# A nanobody against an acyl carrier protein

The starting design is a nanobody that sits against a helical face of an acyl carrier protein from Pseudomonadota, using all three CDR loops and part of its framework.

Target: MTNEEQSRTDIRRFVLEDLLLNDAASMPKDDESFLDTGTIDSTGVLEIVMFLEQSYKFKVLDRELVPENLDSIDRLVDFVKRKTHAA

Starting nanobody: QVKLQESGGGLVQPGGSLRLSCASSVPISSLNVMGWYRQAPGKQRELVAGISTNGTTLYADSVKGRFTISRDDAKNTVFLQMNSLTTEDTAVYYCNALVAGRGQYYLYWGQGTQVTVSS

A model of the two together, with the target as the first chain:
């Protein structure tokens, strides 16, 4: 399993278990916006930041706290890849 | 437009307590998430605690059980109660508000209040 495949698996599990509280019917597609689909409200942005920092041992900088980095599974996978050089 | 003002920092001995306050120029019911970050010398700013308009809270692992975030909508103020302080809690503490808009997150920051834990 590649590092990207492992991150995607971990991020999907976080979304299902922590953001959706195991409501699998509400699970977004990997390219769907968390805010647009109702996967999170704005409080979920901080939950995502906490998850990333604890799981991958990097800090999310102020300038990185943007939807382009955080607002879908695909964006989170790409962000983790950039922050960890896991390619 | 949103102005945040921290207060309550100071010098405290290890094991002591402080209560930080963050006053908002707008009703805090209009701010989706408020929280506290801290920045120690030579380190990046890190999230400490957050609270939503509906009262949902979250905490960094390093402060769970010792810090409590709360809100008082009538006073337009968010608080951080800090107990069992150690020298590793020494930092400037910043109040923050986050509003998720269409296509953008909006961040508002206070000026910071110094907390120094020293034996």
């Amino acid at each position: 399993m590649t590092n990207e495949e492992q991150s995607r698996t971990d991020i999907r599990r976080f979304v299902l278990e922590d953001l959706l509280l195991n409501d699998a019917a509400s699970m977004p597609k990997d390219d769907e916006s968390f805010l647009d689909t109702g996967t999170i409200d704005s409080t979920g942005v901080l939950e995502i930041v906490m998850f990333l920092e604890q799981s991958y041992k990097f800090k999310v900088l102020d300038r990185e706290l943007v939807p382009e980095n955080l607002d879908s599974i695909d964006r989170l996978v790409d962000f983790v890849k950039r922050k960890t050089h896991a390619a | 437009q949103v102005k945040l003002q921290e207060s309550g920092g100071g010098l405290v001995q290890p094991g002591g307590s402080l209560r930080l306050s963050c006053a908002s120029s707008v009703p805090i019911s209009s701010l989706n998430v408020m929280g506290w970050y801290r920045q120690a010398p030579g380190k990046q700013r890190e999230l400490v605690a957050g609270i939503s308009t509906n009262g949902t809270t979250l905490y960094a692992d390093s402060v769970k059980g010792r810090f409590t975030i709360s809100r008082d909508d009538a006073k337009n103020t968010v608080f951080l109660q800090m107990n069992s302080l150690t020298t590793e809690d020494t930092a400037v503490y910043y109040c923050n508000a986050l509003v998720a808009g269409r296509g953008q997150y909006y961040l508002y920051w206070g000026q910071g209040t110094q907390v120094t834990v020293s034996s």

Numbering is sequential along each chain, with no antibody scheme applied, and every mutation is in the binder. All structures and binding outcomes here are computed predictions, with no affinity measurements behind them.

In CDR1, N32 and V33 meet the target's S42, T43 and L46. In CDR2, S52 and L58 lie along the same helix. CDR3 places L98, A100 and Y105 against a largely hydrophobic surface, while framework residues R45 and E46 form salt bridges with target D62 and K59.

## Position 105 and the hydrophobic patch

Binder Y105 rests on target V45, L65, V66, P67 and L70. Is binding preserved in the Y105I variant?

Prediction: No, it is reduced, and the variant has no reliable pose. A short, branched side chain may cover this patch less well than a flat ring.

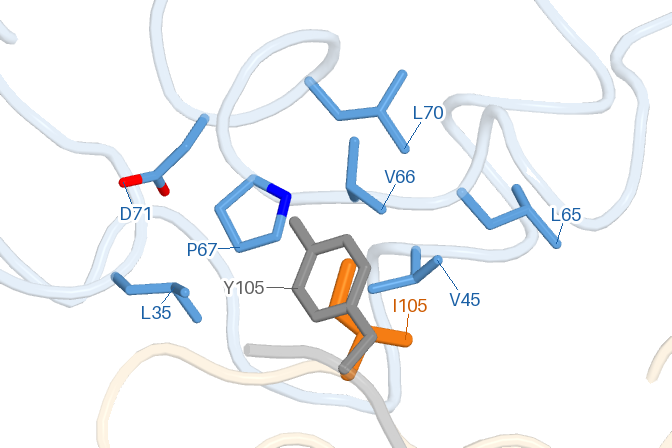
Y105I near target V45, L65, V66, P67 and L70, with the old side chain gray, the new one orange and target residues blue. The close-ups each come from a single predicted structure, whose polar contacts are dashed; only those that persist from model to model count as bonds in the text.

Y105W puts a larger ring at the same patch. Is this variant predicted to bind more strongly?

Prediction: No, it appears to bind more weakly, and its placement is uncertain. Aromatic character alone seems insufficient; tryptophan may be the wrong size or shape.

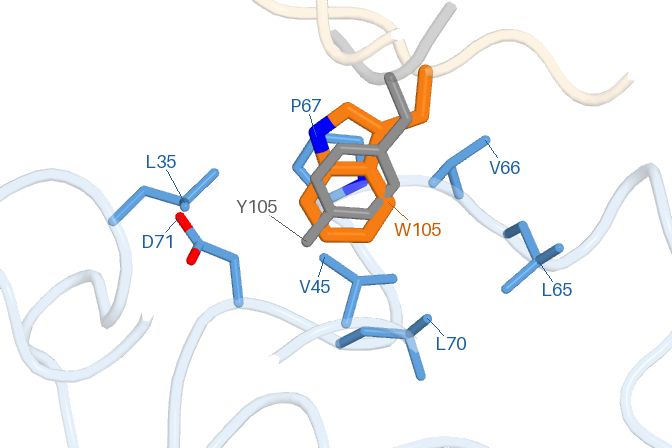
Y105W beside target V45, L65, V66, P67 and L70.

Binder N32 contacts target S42, G103 grazes P67, and Y105 covers the patch. With N32G, G103F and Y105G, would you expect a stronger or weaker binder?

Prediction: Far weaker, with no dependable pose. Losing the tyrosine ring is a plausible cause, though the mutations cannot be judged separately.

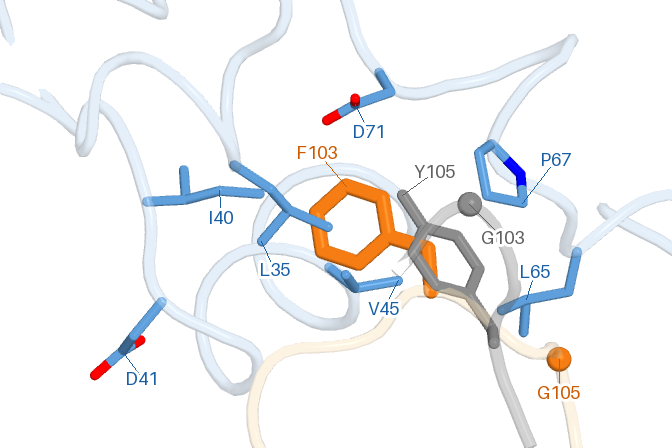
Y105G and G103F laid onto the earlier design's pose, near target L35, V45, L65 and P67.

## CDR3 and the edge of CDR2

Binder L98 touches target V45. Would L98F likely compromise the hold on the target?

Prediction: Unlikely; the hold probably tightens. F98 contacts target S42, L46 and L65, although binder L47 loses touch with L46. The larger ring seems to fill space that leucine leaves open. This becomes the best design so far.

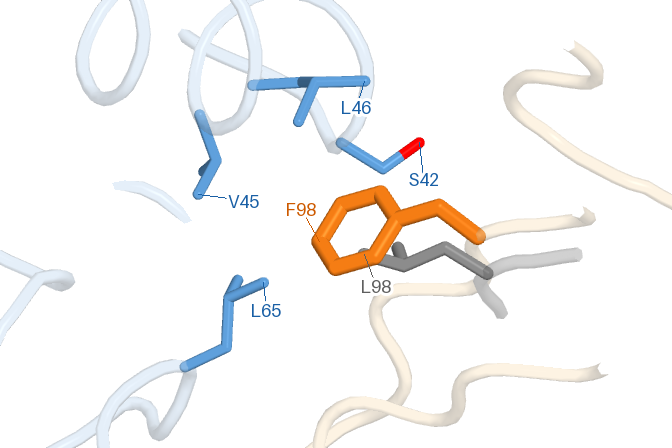
L98F among target S42, V45, L46 and L65.

Binder G103 and Q104 only brush target P67, beside Y105 on its patch. Do G103R, Q104E and Y105F make the binder stick better?

Prediction: No, binding stays roughly where it was. F105 keeps the tyrosine's contacts and adds target L35, while R103 and E104 stay peripheral. This suggests that the hydroxyl is dispensable here. The mutations are not kept.

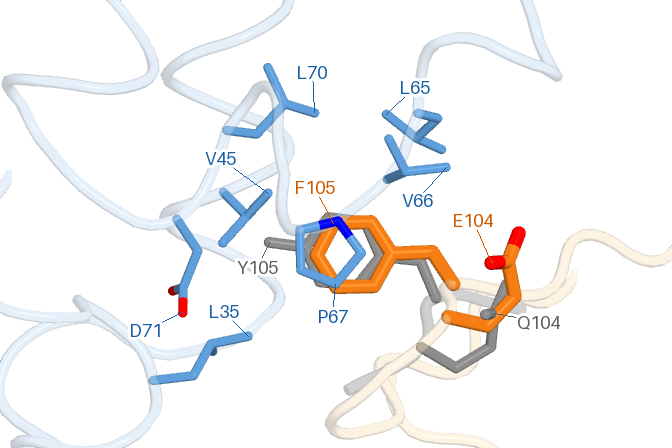
Y105F and Q104E near target L35, V45, L65, V66, P67 and L70.

Binder Y59, in CDR2, hardly reaches target M50. Is binding preserved in the Y59A variant?

Prediction: Yes, essentially preserved. A59 is just as marginal, so this ring probably contributes little. The best design so far keeps Y59.

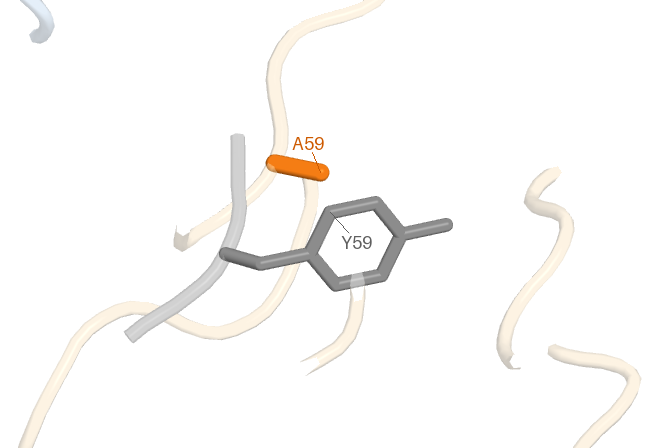
Y59A, with no target residue close enough to be drawn.

Binder F98 contacts target S42, L46 and L65, A100 skims L35 and S42, and Y105 occupies the patch. Is a variant with F98L, A100G and Y105D predicted to bind more strongly?

Prediction: No, it appears to bind far more weakly and lacks a convincing pose. Both rings are gone and a charge faces a nonpolar surface, either of which could be costly.

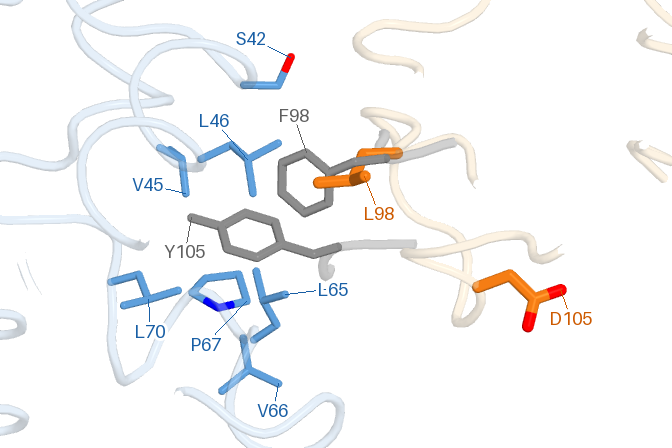
Y105D and F98L laid onto the earlier design's pose, near target S42, V45, L46, L65 and P67.

## Around the target's S42 and T43

Binder N32 lies against target S42. If N32D were made, would you expect a stronger or weaker binder?

Prediction: Stronger. D32 keeps the contact and adds a hydrogen bond to S42, while binder L58 loses contact with target E47. A carboxylate is a good acceptor for a serine hydroxyl, which may explain the gain. N32D joins L98F in the best design so far.

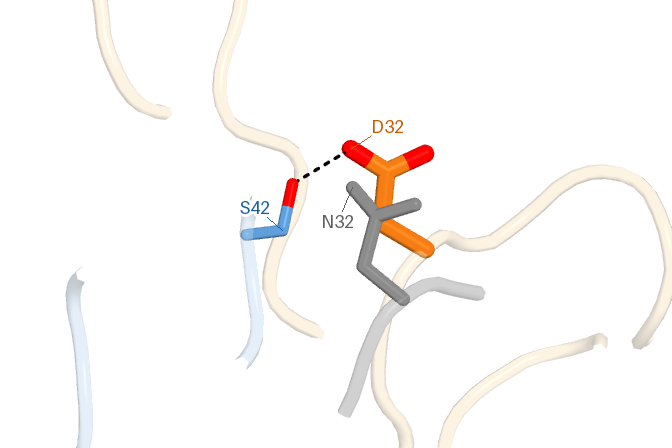
N32D beside target S42.

Binder L58 now leans on target T43, T56 grazes it, and Y105 remains on the patch. Would T56R, L58V and Y105M likely compromise the hold?

Prediction: Yes, severely, and no trustworthy pose emerges. Replacing the ring with flexible methionine may be responsible, but this variant does not isolate it.

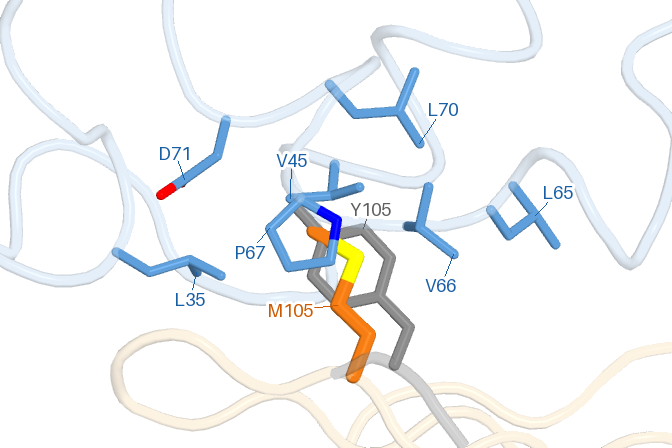
Y105M near target V45, L65, V66, P67 and L70.

Binder A100 contacts target L35 and S42, G103 brushes P67, and Y105 spans V45, L65, V66, P67 and L70. Do A100T, G103L and Y105T make the binder stick better?

Prediction: No, binding becomes much worse, and the pose is unresolved. Small, polar threonine probably covers the patch poorly, though the other mutations may also contribute.

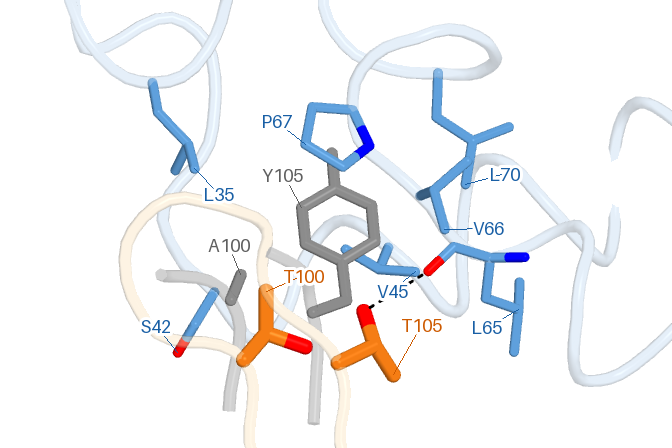
Y105T and A100T near target L35, S42, V45, L65 and P67.

## The CDR3 loop

Is binding preserved when Y105M alone replaces the ring lying on that patch?

Prediction: No, it is greatly reduced. M105 keeps much of the patch and reaches target L35 but loses L65, and binder L58 loses target T43. These modest changes do not fully explain so large a drop.

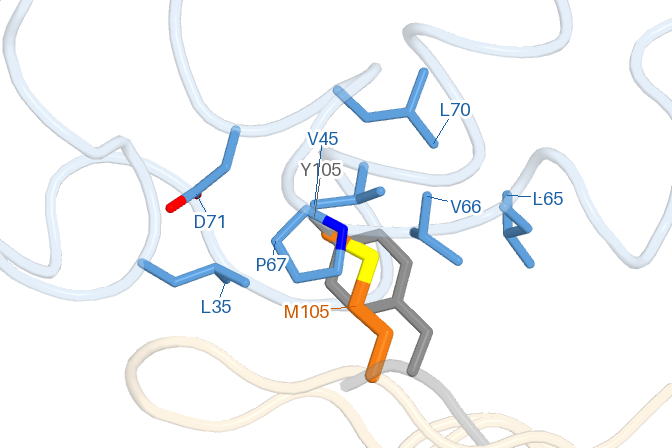
Y105M beside target L35, V45, L65, V66, P67 and L70.

Binder G101 and G103 lightly touch target L35 and P67, respectively, and R102 has no lasting contact. Is a variant with G101S, R102S and G103K predicted to bind more strongly?

Prediction: Yes, it appears to. S102 forms a hydrogen bond with target D36, binder Y105 gains target L35, and S101 and K103 stay at the margin. The new bond may help, as may a stiffer loop with fewer glycines, but no single mutation can be credited. All three enter the best design so far.

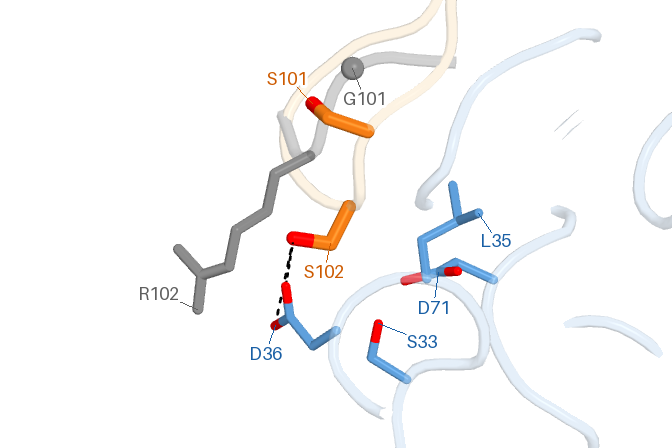
R102S and G101S near target S33, L35, D36 and D71.

## Across the three loops

Binder M34 has no stable target contact, L58 rests on target T43, and Q104 skims P67. With M34V, L58V and Q104V, would you expect a stronger or weaker binder?

Prediction: Neither; comparable to before. V58 touches target T43, E47 and M50, V34 stays off the interface, and V104 remains marginal. The added contacts bring no evident net gain, and the mutations are not kept.

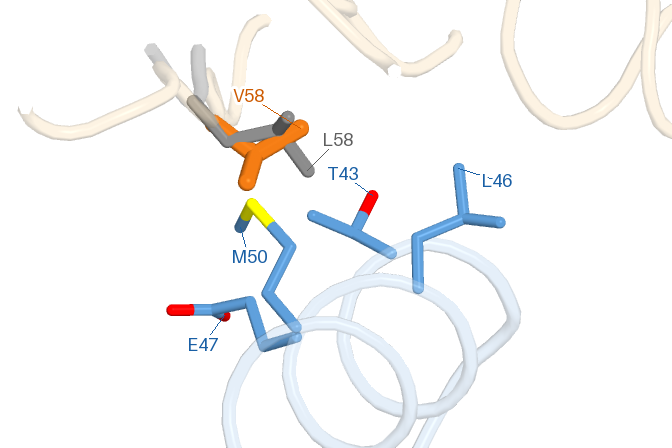
L58V beside target T43, L46, E47 and M50.

Binder Y105 now covers target L35 as well as V45, L65, V66, P67 and L70. Would Y105M likely compromise the hold in this background?

Prediction: Unlikely; the hold probably stays the same. M105 retains target L65, V66, P67 and L70. Binder W109 gains a hydrogen bond to target D62, while F98 loses L65. The same mutation was very costly before, so the altered residues 101–103 may make the loop less dependent on the ring. Y105 stays.

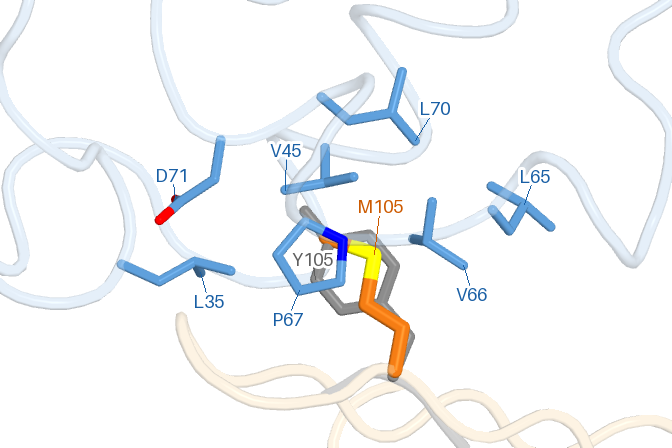
Y105M among target L35, V45, L65, V66, P67 and L70.

Binder T56 only grazes target T43. Does T56R make the binder stick better?

Prediction: No, binding is about unchanged, although R56 contacts T43 and forms salt bridges with target D41 and E47. The cost of shedding water and restraining a long side chain may cancel their benefit. T56R is not kept.

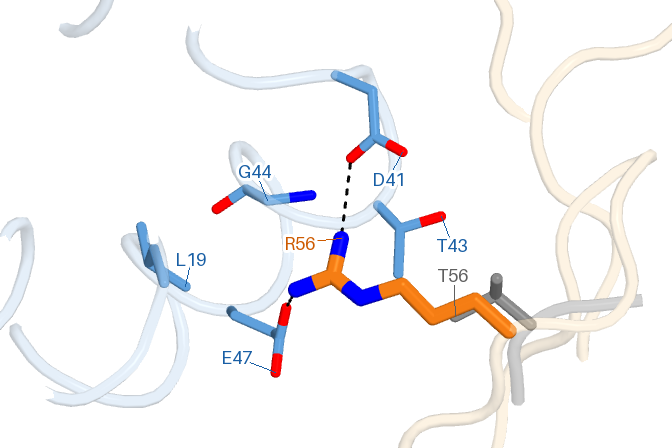
T56R near target D41, T43 and E47.

Binder D32 hydrogen-bonds to target S42, F98 contacts S42, V45, L46 and L65, and S101 brushes L35 and P67. Is binding preserved with D32G, F98L and S101V?

Prediction: No, it is sharply reduced. G32 loses the hydrogen bond, L98 reaches only target S42 and V45, and V101 just skims L35. The bond from binder S102 to target D36 also disappears. New contacts elsewhere, including a salt bridge from binder E46 to target K59, apparently cannot compensate. The drop fits the earlier gains at 32 and 98, though each mutation's share is unknown. The variant is set aside.

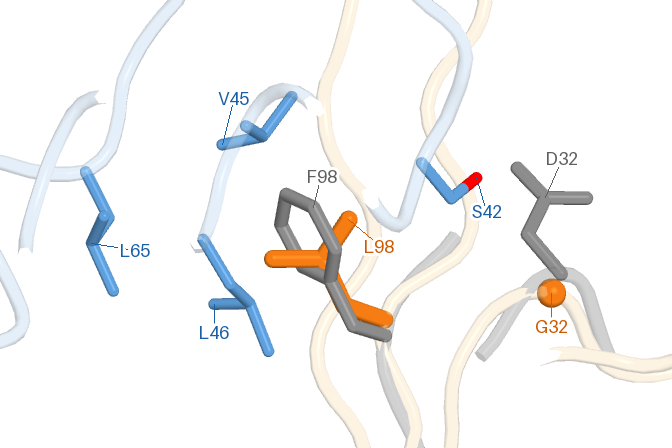
F98L and D32G near target S42, V45, L46 and L65.

## What this target wants

The best design overall carries N32D, L98F, G101S, R102S and G103K. It has a confidently modelled interface and is predicted to bind far better than the start.

Final nanobody: QVKLQESGGGLVQPGGSLRLSCASSVPISSLDVMGWYRQAPGKQRELVAGISTNGTTLYADSVKGRFTISRDDAKNTVFLQMNSLTTEDTAVYYCNAFVASSKQYYLYWGQGTQVTVSS

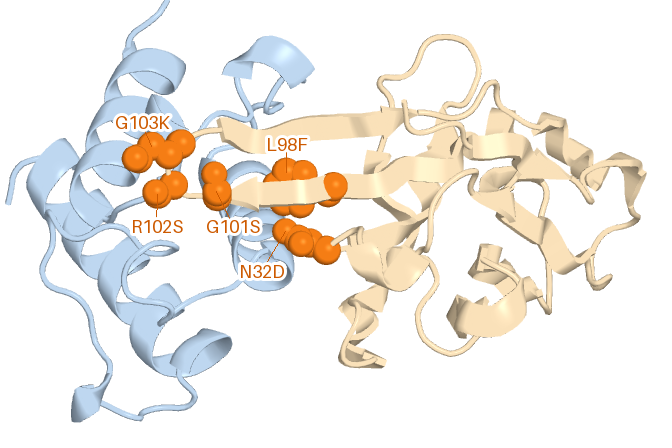
The final complex, with the target pale blue, the binder pale orange and side chains that differ from the start as orange spheres.

The predictions favor hydrophobic coverage flanked by short polar side chains. Binder position 98 prefers phenylalanine to leucine against target S42, V45, L46 and L65. Position 105 is safest as tyrosine over target L35, V45, L65, V66, P67 and L70, with phenylalanine tolerated in the combination tried. Aspartate at 32 suits target S42, and serine at 102, alongside S101 and K103, reaches target D36. In the framework, binder R45 maintains its salt bridge with target D62.

The predictions argue against isoleucine or tryptophan at 105, and against combinations that put glycine, aspartate or threonine there. Methionine is tolerated only with the altered CDR3 loop. Changes at binder 56, 58 and 59 offer no predicted gain, even when they add contacts or salt bridges.